Student: A proline sits beside a cysteine in a loop of our target, an archaeal UPF0033 domain-containing protein, at an otherwise helical site.

The target sequence is: MGEGVHRRLNLLGFLCPIPVHETRRVLEGVEEGEIIEVICDDPETLHDIPALCDRLNVELRGVEEQSGEYRFLIANVKLEM

The starting minibinder is: SEWYEEIARLPPEEGRPLFERIARELLRRGDVEGFSRFIRELRRNNPAADEIIMDLFDEFDAWARRQ

Predicted starting complex, target first:
């Protein structure tokens, strides 16, 4: 699942609101169409990252949960129309 | 234990102006850990408070950029 990832963001050990803040910052710095992978272990991120994607109108392509780690695959593409 | 805990138990319709004031005060103090605990308490007491919490994250983002 790392294929096609343009940026990987490791947020293990960070608690709310840091994962949302850093994810937003990184998304602002990537180009349209680029994909980021975000790895978290704060359970709040299972709610907050999808909510961030909804607010930013970007595509959350996947959420993978394993062994207390959560991997979010986010495409910087606008969901329109 | 924390001075804002009673307020975090308010339903969103009554509590929103207070939530915003508390969050801003925690940020003004630079108390990121306090902000984090407050958000966690809000979500625990109001599982459907997504819009309010995202608004507070917007406040955090604006504050962080000024630092």
């Amino acid at each position: 699942m790392g294929e096609g990832v343009h940026r990987r963001l490791n947020l293990l050990g960070f608690l709310c609101p840091i994962p949302v803040h850093e994810t937003r910052r990184v998304l602002e710095g990537v180009e349209e169409g680029e994909i980021i992978e975000v790895i978290c272990d704060d359970p709040e991120t299972l709610h907050d990252i999808p909510a961030l994607c909804d607010r930013l109108n970007v595509e959350l392509r996947g959420v993978e949960e394993q062994s207390g780690e959560y991997r979010f695959l986010i495409a910087n593409v606008k969901l329109e129309m | 234990s924390e001075w804002y805990e009673e307020i975090a138990r308010l339903p969103p319709e009554e509590g929103r102006p207070l939530f915003e004031r508390i969050a801003r005060e925690l940020l003004r103090r630079g108390d990121v850990e306090g902000f984090s605990r407050f958000i966690r308490e809000l979500r625990r007491n109001n599982p459907a408070a997504d819009e309010i919490i995202m608004d507070l994250f917007d406040e955090f983002d604006a504050w962080a950029r000024r630092q």

How does the binder meet that proline?

Tutor: Its F35, on helix 3, and its F57 and F60, on helix 4, all rest against the target's P17. Every structure and binding effect we discuss is inferred by computation rather than observed.

Student: Binder F57 touches the target's C16, P17, V20 and D48. Tell me if F57D compromises binding.

Tutor: Yes, predicted binding is severely compromised, and no reliable pose emerges. Aspartate probably fails because it removes a large nonpolar surface and brings negative charge near the target's D48. The starting design remains our baseline, the best so far.

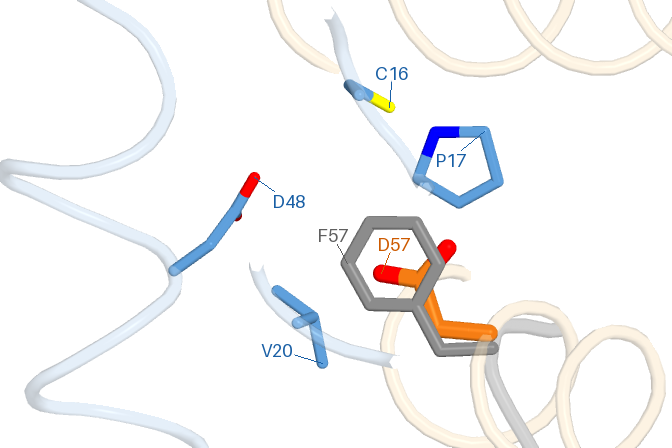
F57D is overlaid on the earlier pose near target C16, P17, V20 and D48, with the old side chain gray, the new one orange and target residues blue. Each close-up shows one of several predicted models, with close polar atoms joined by dashes; only those that persist from model to model count as bonds in the text.

Student: Binder M54, on helix 4, lies against target A51, L52 and R55, with a backbone hydrogen bond to R55. Does M54N favour binding or disfavour it?

Tutor: The prediction strongly disfavours it, so methionine stays. Asparagine touches only R55, and the binder's E51 loses its salt bridge to that arginine. A short polar side chain seems unable to cover the nonpolar patch at A51 and L52.

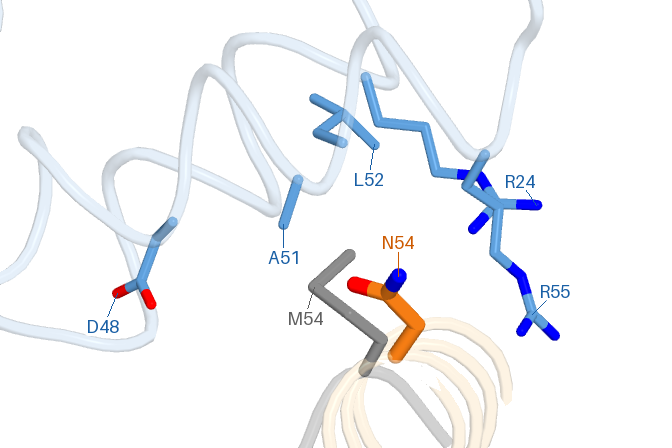
M54N is shown with target R24, D48, A51, L52 and R55.

Student: Back to binder F57, between the target's loop and D48. Does F57Y reduce binding?

Tutor: No, it increases predicted binding and joins the baseline. Tyrosine keeps the ring against target P17, V20 and D48 and adds a hydrogen bond to D48. That bond may help here, though other contacts move too: binder S36 settles against target C16, while binder D50 lets go of target H47.

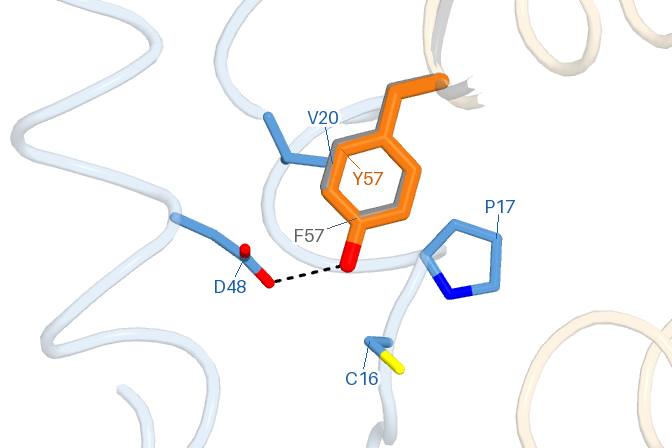
F57Y is shown with target C16, P17, V20 and D48.

Student: This round pairs Y57F, at the tyrosine bonded to target D48, with A64M, at a helix 4 alanine that grazes target H21. Which binds more strongly, variant or baseline?

Tutor: The baseline is predicted to, so neither mutation is kept. M64 rests on H21, but F57 cannot hydrogen-bond to D48, and binder S36 no longer packs against target C16. Undoing the previous gain plausibly contributes, while methionine's own effect is unclear.

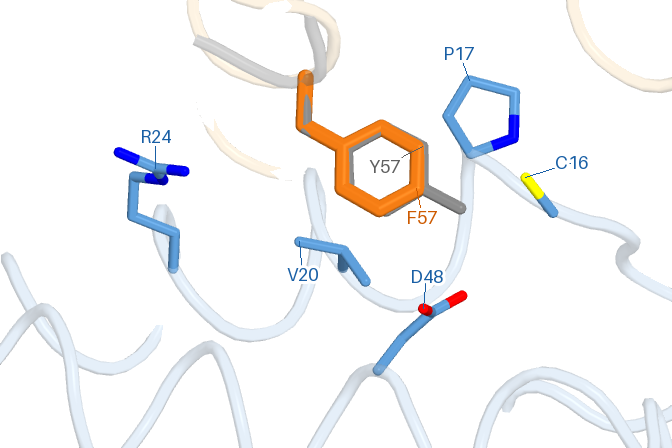
Y57F is shown with target C16, P17, V20, R24 and D48.

Student: Binder D50, on helix 4, now has no lasting contact with the target. Tell me if D50Q compromises binding.

Tutor: It doesn't; it strengthens modelled binding and is carried forward. Glutamine lies against target H47 and A51 and hydrogen-bonds to D48. A longer, neutral amide can donate a hydrogen bond to a carboxylate that aspartate would repel, which likely explains the gain.

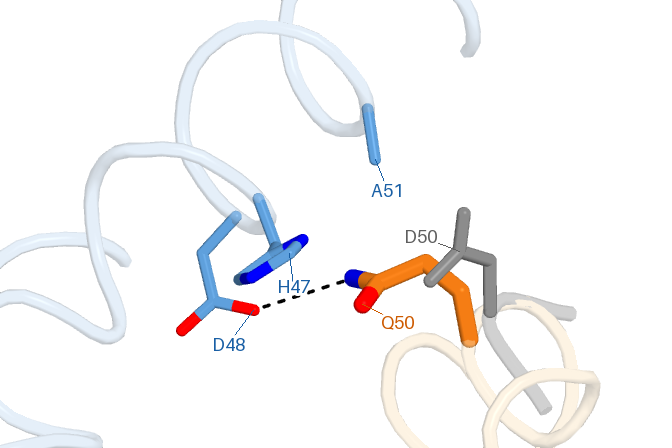
D50Q is shown with target H47, D48 and A51.

Student: Binder S36, on helix 3, touches target C16 and hydrogen-bonds to its backbone. Binder I53, on helix 4, just brushes target D48. Does S36K with I53V favour binding or disfavour it?

Tutor: It heavily disfavours computed binding, and both are dropped. The binder cannot be placed with confidence, so there are no new contacts to read. Lysine may crowd the loop, or valine may loosen the binder's own packing, but this round cannot separate them.

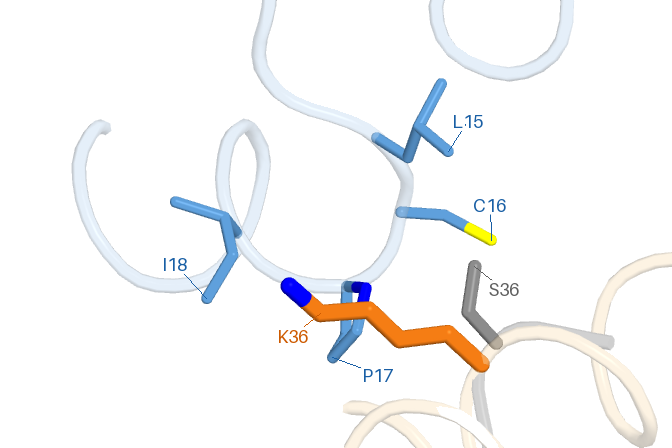
S36K is overlaid on the earlier pose near target L15, C16, P17 and I18.

Student: Binder E51, on helix 4, makes a salt bridge and a backbone hydrogen bond with target R55. Does E51D reduce binding?

Tutor: No, predicted binding holds. Aspartate preserves both interactions, suggesting that the flexible arginine can accommodate a shorter acid. Without a gain, the baseline keeps E51.

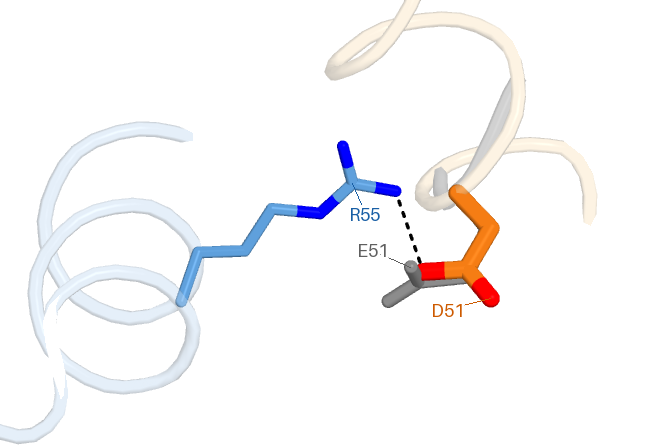
E51D is shown with target R55.

Student: Further along helix 4, binder D61 hydrogen-bonds to target H21, and binder R65 forms a salt bridge with target E28. Rank D61W plus R65K against the baseline.

Tutor: They look equivalent in the prediction, so the baseline stands. Tryptophan spreads over target H21, R24, R25 and E28, but lysine finds no steady partner, and binder F60 leaves target I18. Gains and losses may cancel, or this edge may contribute little.

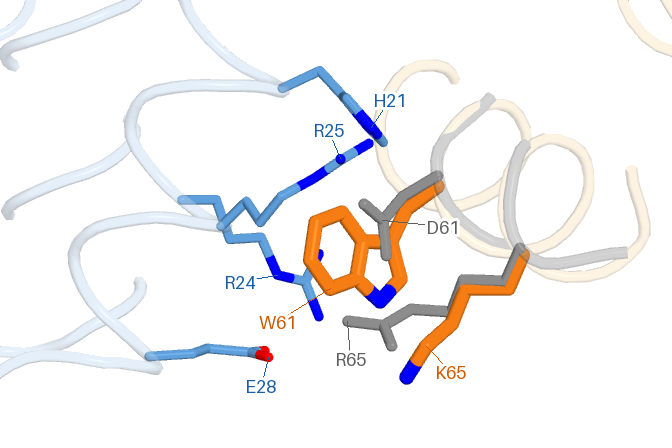
D61W and R65K are shown with target H21, R24, R25 and E28.

Student: Binder S36 still holds the backbone of target C16, while E59, on binder helix 4, has no stable target contact. Tell me if S36G with E59I compromises binding.

Tutor: It doesn't; binding is predicted to strengthen, and both enter the baseline. Glycine gives up the hydrogen bond and only skims C16 and P17. Binder V32 now meets P17, although binder F60 loses target I18. Removing the side chain may let helix 3 sit closer to the loop. I59 still doesn't engage the target, but it could affect the binder itself, so neither mutation gets sole credit.

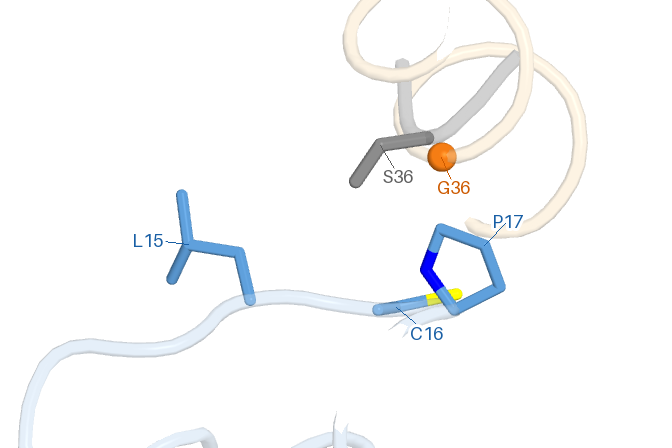
S36G is shown with target L15, C16 and P17.

Student: Binder D61 now has a salt bridge to target R24 as well as its hydrogen bond to H21. Does D61E favour binding or disfavour it?

Tutor: Neither, it seems from the prediction, and D61 stays. Glutamate retains both interactions and adds packing against the same residues. The carboxylate apparently serves equally well at either length.

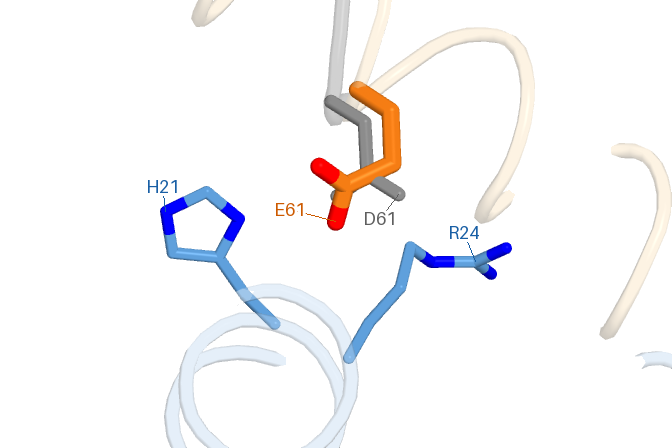
D61E is shown with target H21 and R24.

Student: Binder E51 pairs with target R55, and binder M54 covers target A51, L52 and R55. Does E51I with M54E reduce binding?

Tutor: Yes, it sharply reduces expected binding, and neither is kept. The pose shifts, neither new residue holds on to the target, and binder Q50 slips off target H47. Putting a charge on the nonpolar patch is a plausible cause, consistent with M54N, but the lost salt bridge could matter too.

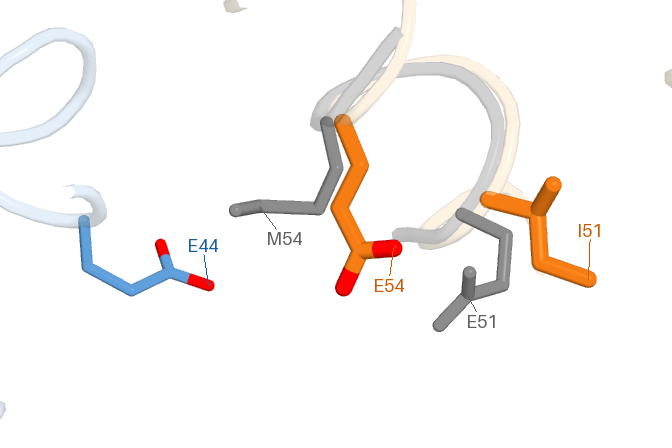
M54E and E51I are shown near target E44, with the old binder overlaid on the new pose.

Student: Binder D58, on helix 4, forms salt bridges with target R24 and R55. Which binds more strongly, D58S or the baseline?

Tutor: Neither; their computed binding looks equivalent, and D58 remains. Serine loses both bridges, so the contacts alone don't explain this. Exposed ion pairs often yield little net benefit, because each charge must give up favourable interactions with water.

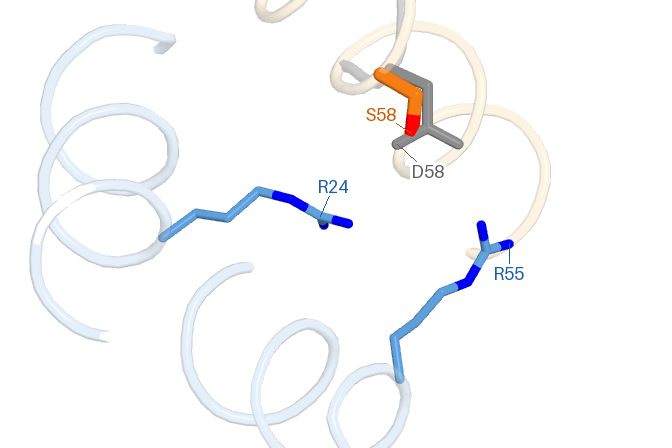
D58S is shown with target R24 and R55.

Student: Binder Y57 now touches target C16, P17, V20 and D48, still hydrogen-bonding to D48. Tell me if Y57F alone compromises binding.

Tutor: No, predicted binding is intact, though the baseline keeps tyrosine. Phenylalanine preserves the packing without the hydrogen bond. The hydroxyl's earlier advantage therefore seems to depend on context, perhaps because binder Q50 now also bonds to D48.

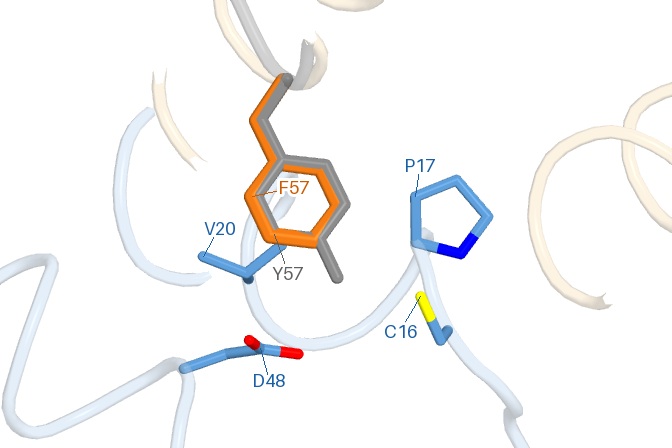
Y57F is shown with target C16, P17, V20 and D48.

Student: Binder E51 still has its salt bridge and backbone hydrogen bond to target R55. On this newer baseline, does E51D favour binding or disfavour it?

Tutor: Again neither, as modelled, so E51 stays. Both interactions survive, supporting the idea that the acid's length matters little here.

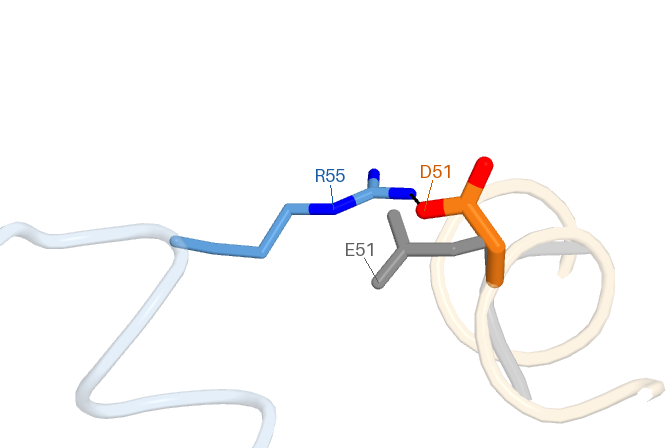
E51D is shown beside target R55.

Student: Binder G36 only skims target C16 and P17. Does G36M reduce binding?

Tutor: Yes, predicted binding falls steeply, so glycine stays. Methionine reaches target L15 and C16, but packing is lost along helix 3: binder V32, R40 and R43 no longer rest on target P17, E44 and H47, respectively. A bulky residue probably props the helix away, which would also fit the round containing S36K.

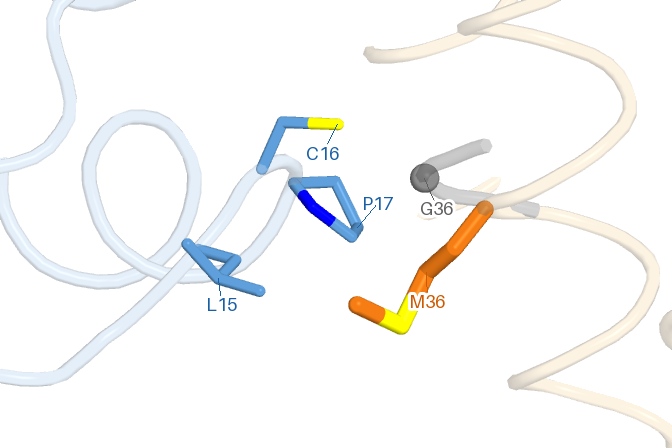
G36M is shown with target L15, C16 and P17.

Student: Binder R40, on helix 3, leans against target E44. Rank R40K against the baseline.

Tutor: They are predicted to bind about equally, and R40 is retained. Lysine leans on E44 too, so either long, positive side chain seems to suit this acidic neighbour.

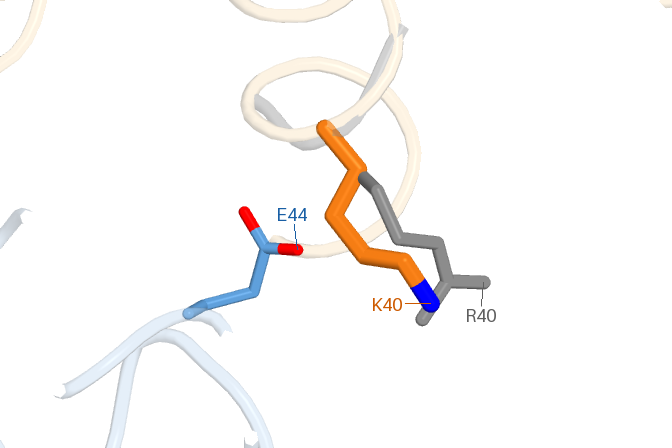
R40K is shown with target E44.

Student: Which design comes out best overall?

Tutor: The one carrying S36G, D50Q, F57Y and E59I. It has a confidently modelled interface and is predicted to bind far better than the start.

Its sequence is: SEWYEEIARLPPEEGRPLFERIARELLRRGDVEGFGRFIRELRRNNPAAQEIIMDLYDIFDAWARRQ

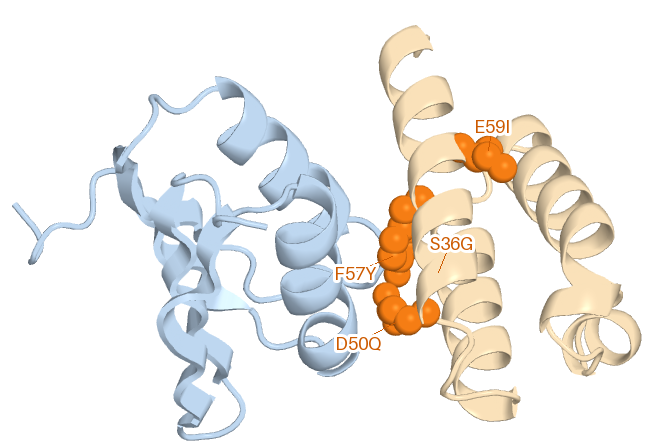
The final complex is shown with the target pale blue, the binder pale orange and the side chains that differ from the start as orange spheres.

Student: So what does this target want from a binder?

Tutor: The predictions favour an aromatic ring at binder position 57, against target P17 and V20, and methionine at 54, over target A51 and L52. They also favour a hydrogen-bond donor for target D48: glutamine at binder 50 supplies one, and in the final setting either tyrosine or phenylalanine serves at 57. Position 36 is best kept small beside the target's loop, though glycine's gain comes only in company with E59I.

The surrounding charged positions look more forgiving, accepting either acid at binder 51 and 61, arginine or lysine at 40, and even serine at 58. The predictions argue against aspartate at 57, a short polar or acidic residue at 54, and bulk at 36, where new local contacts can come at the cost of packing along the helix.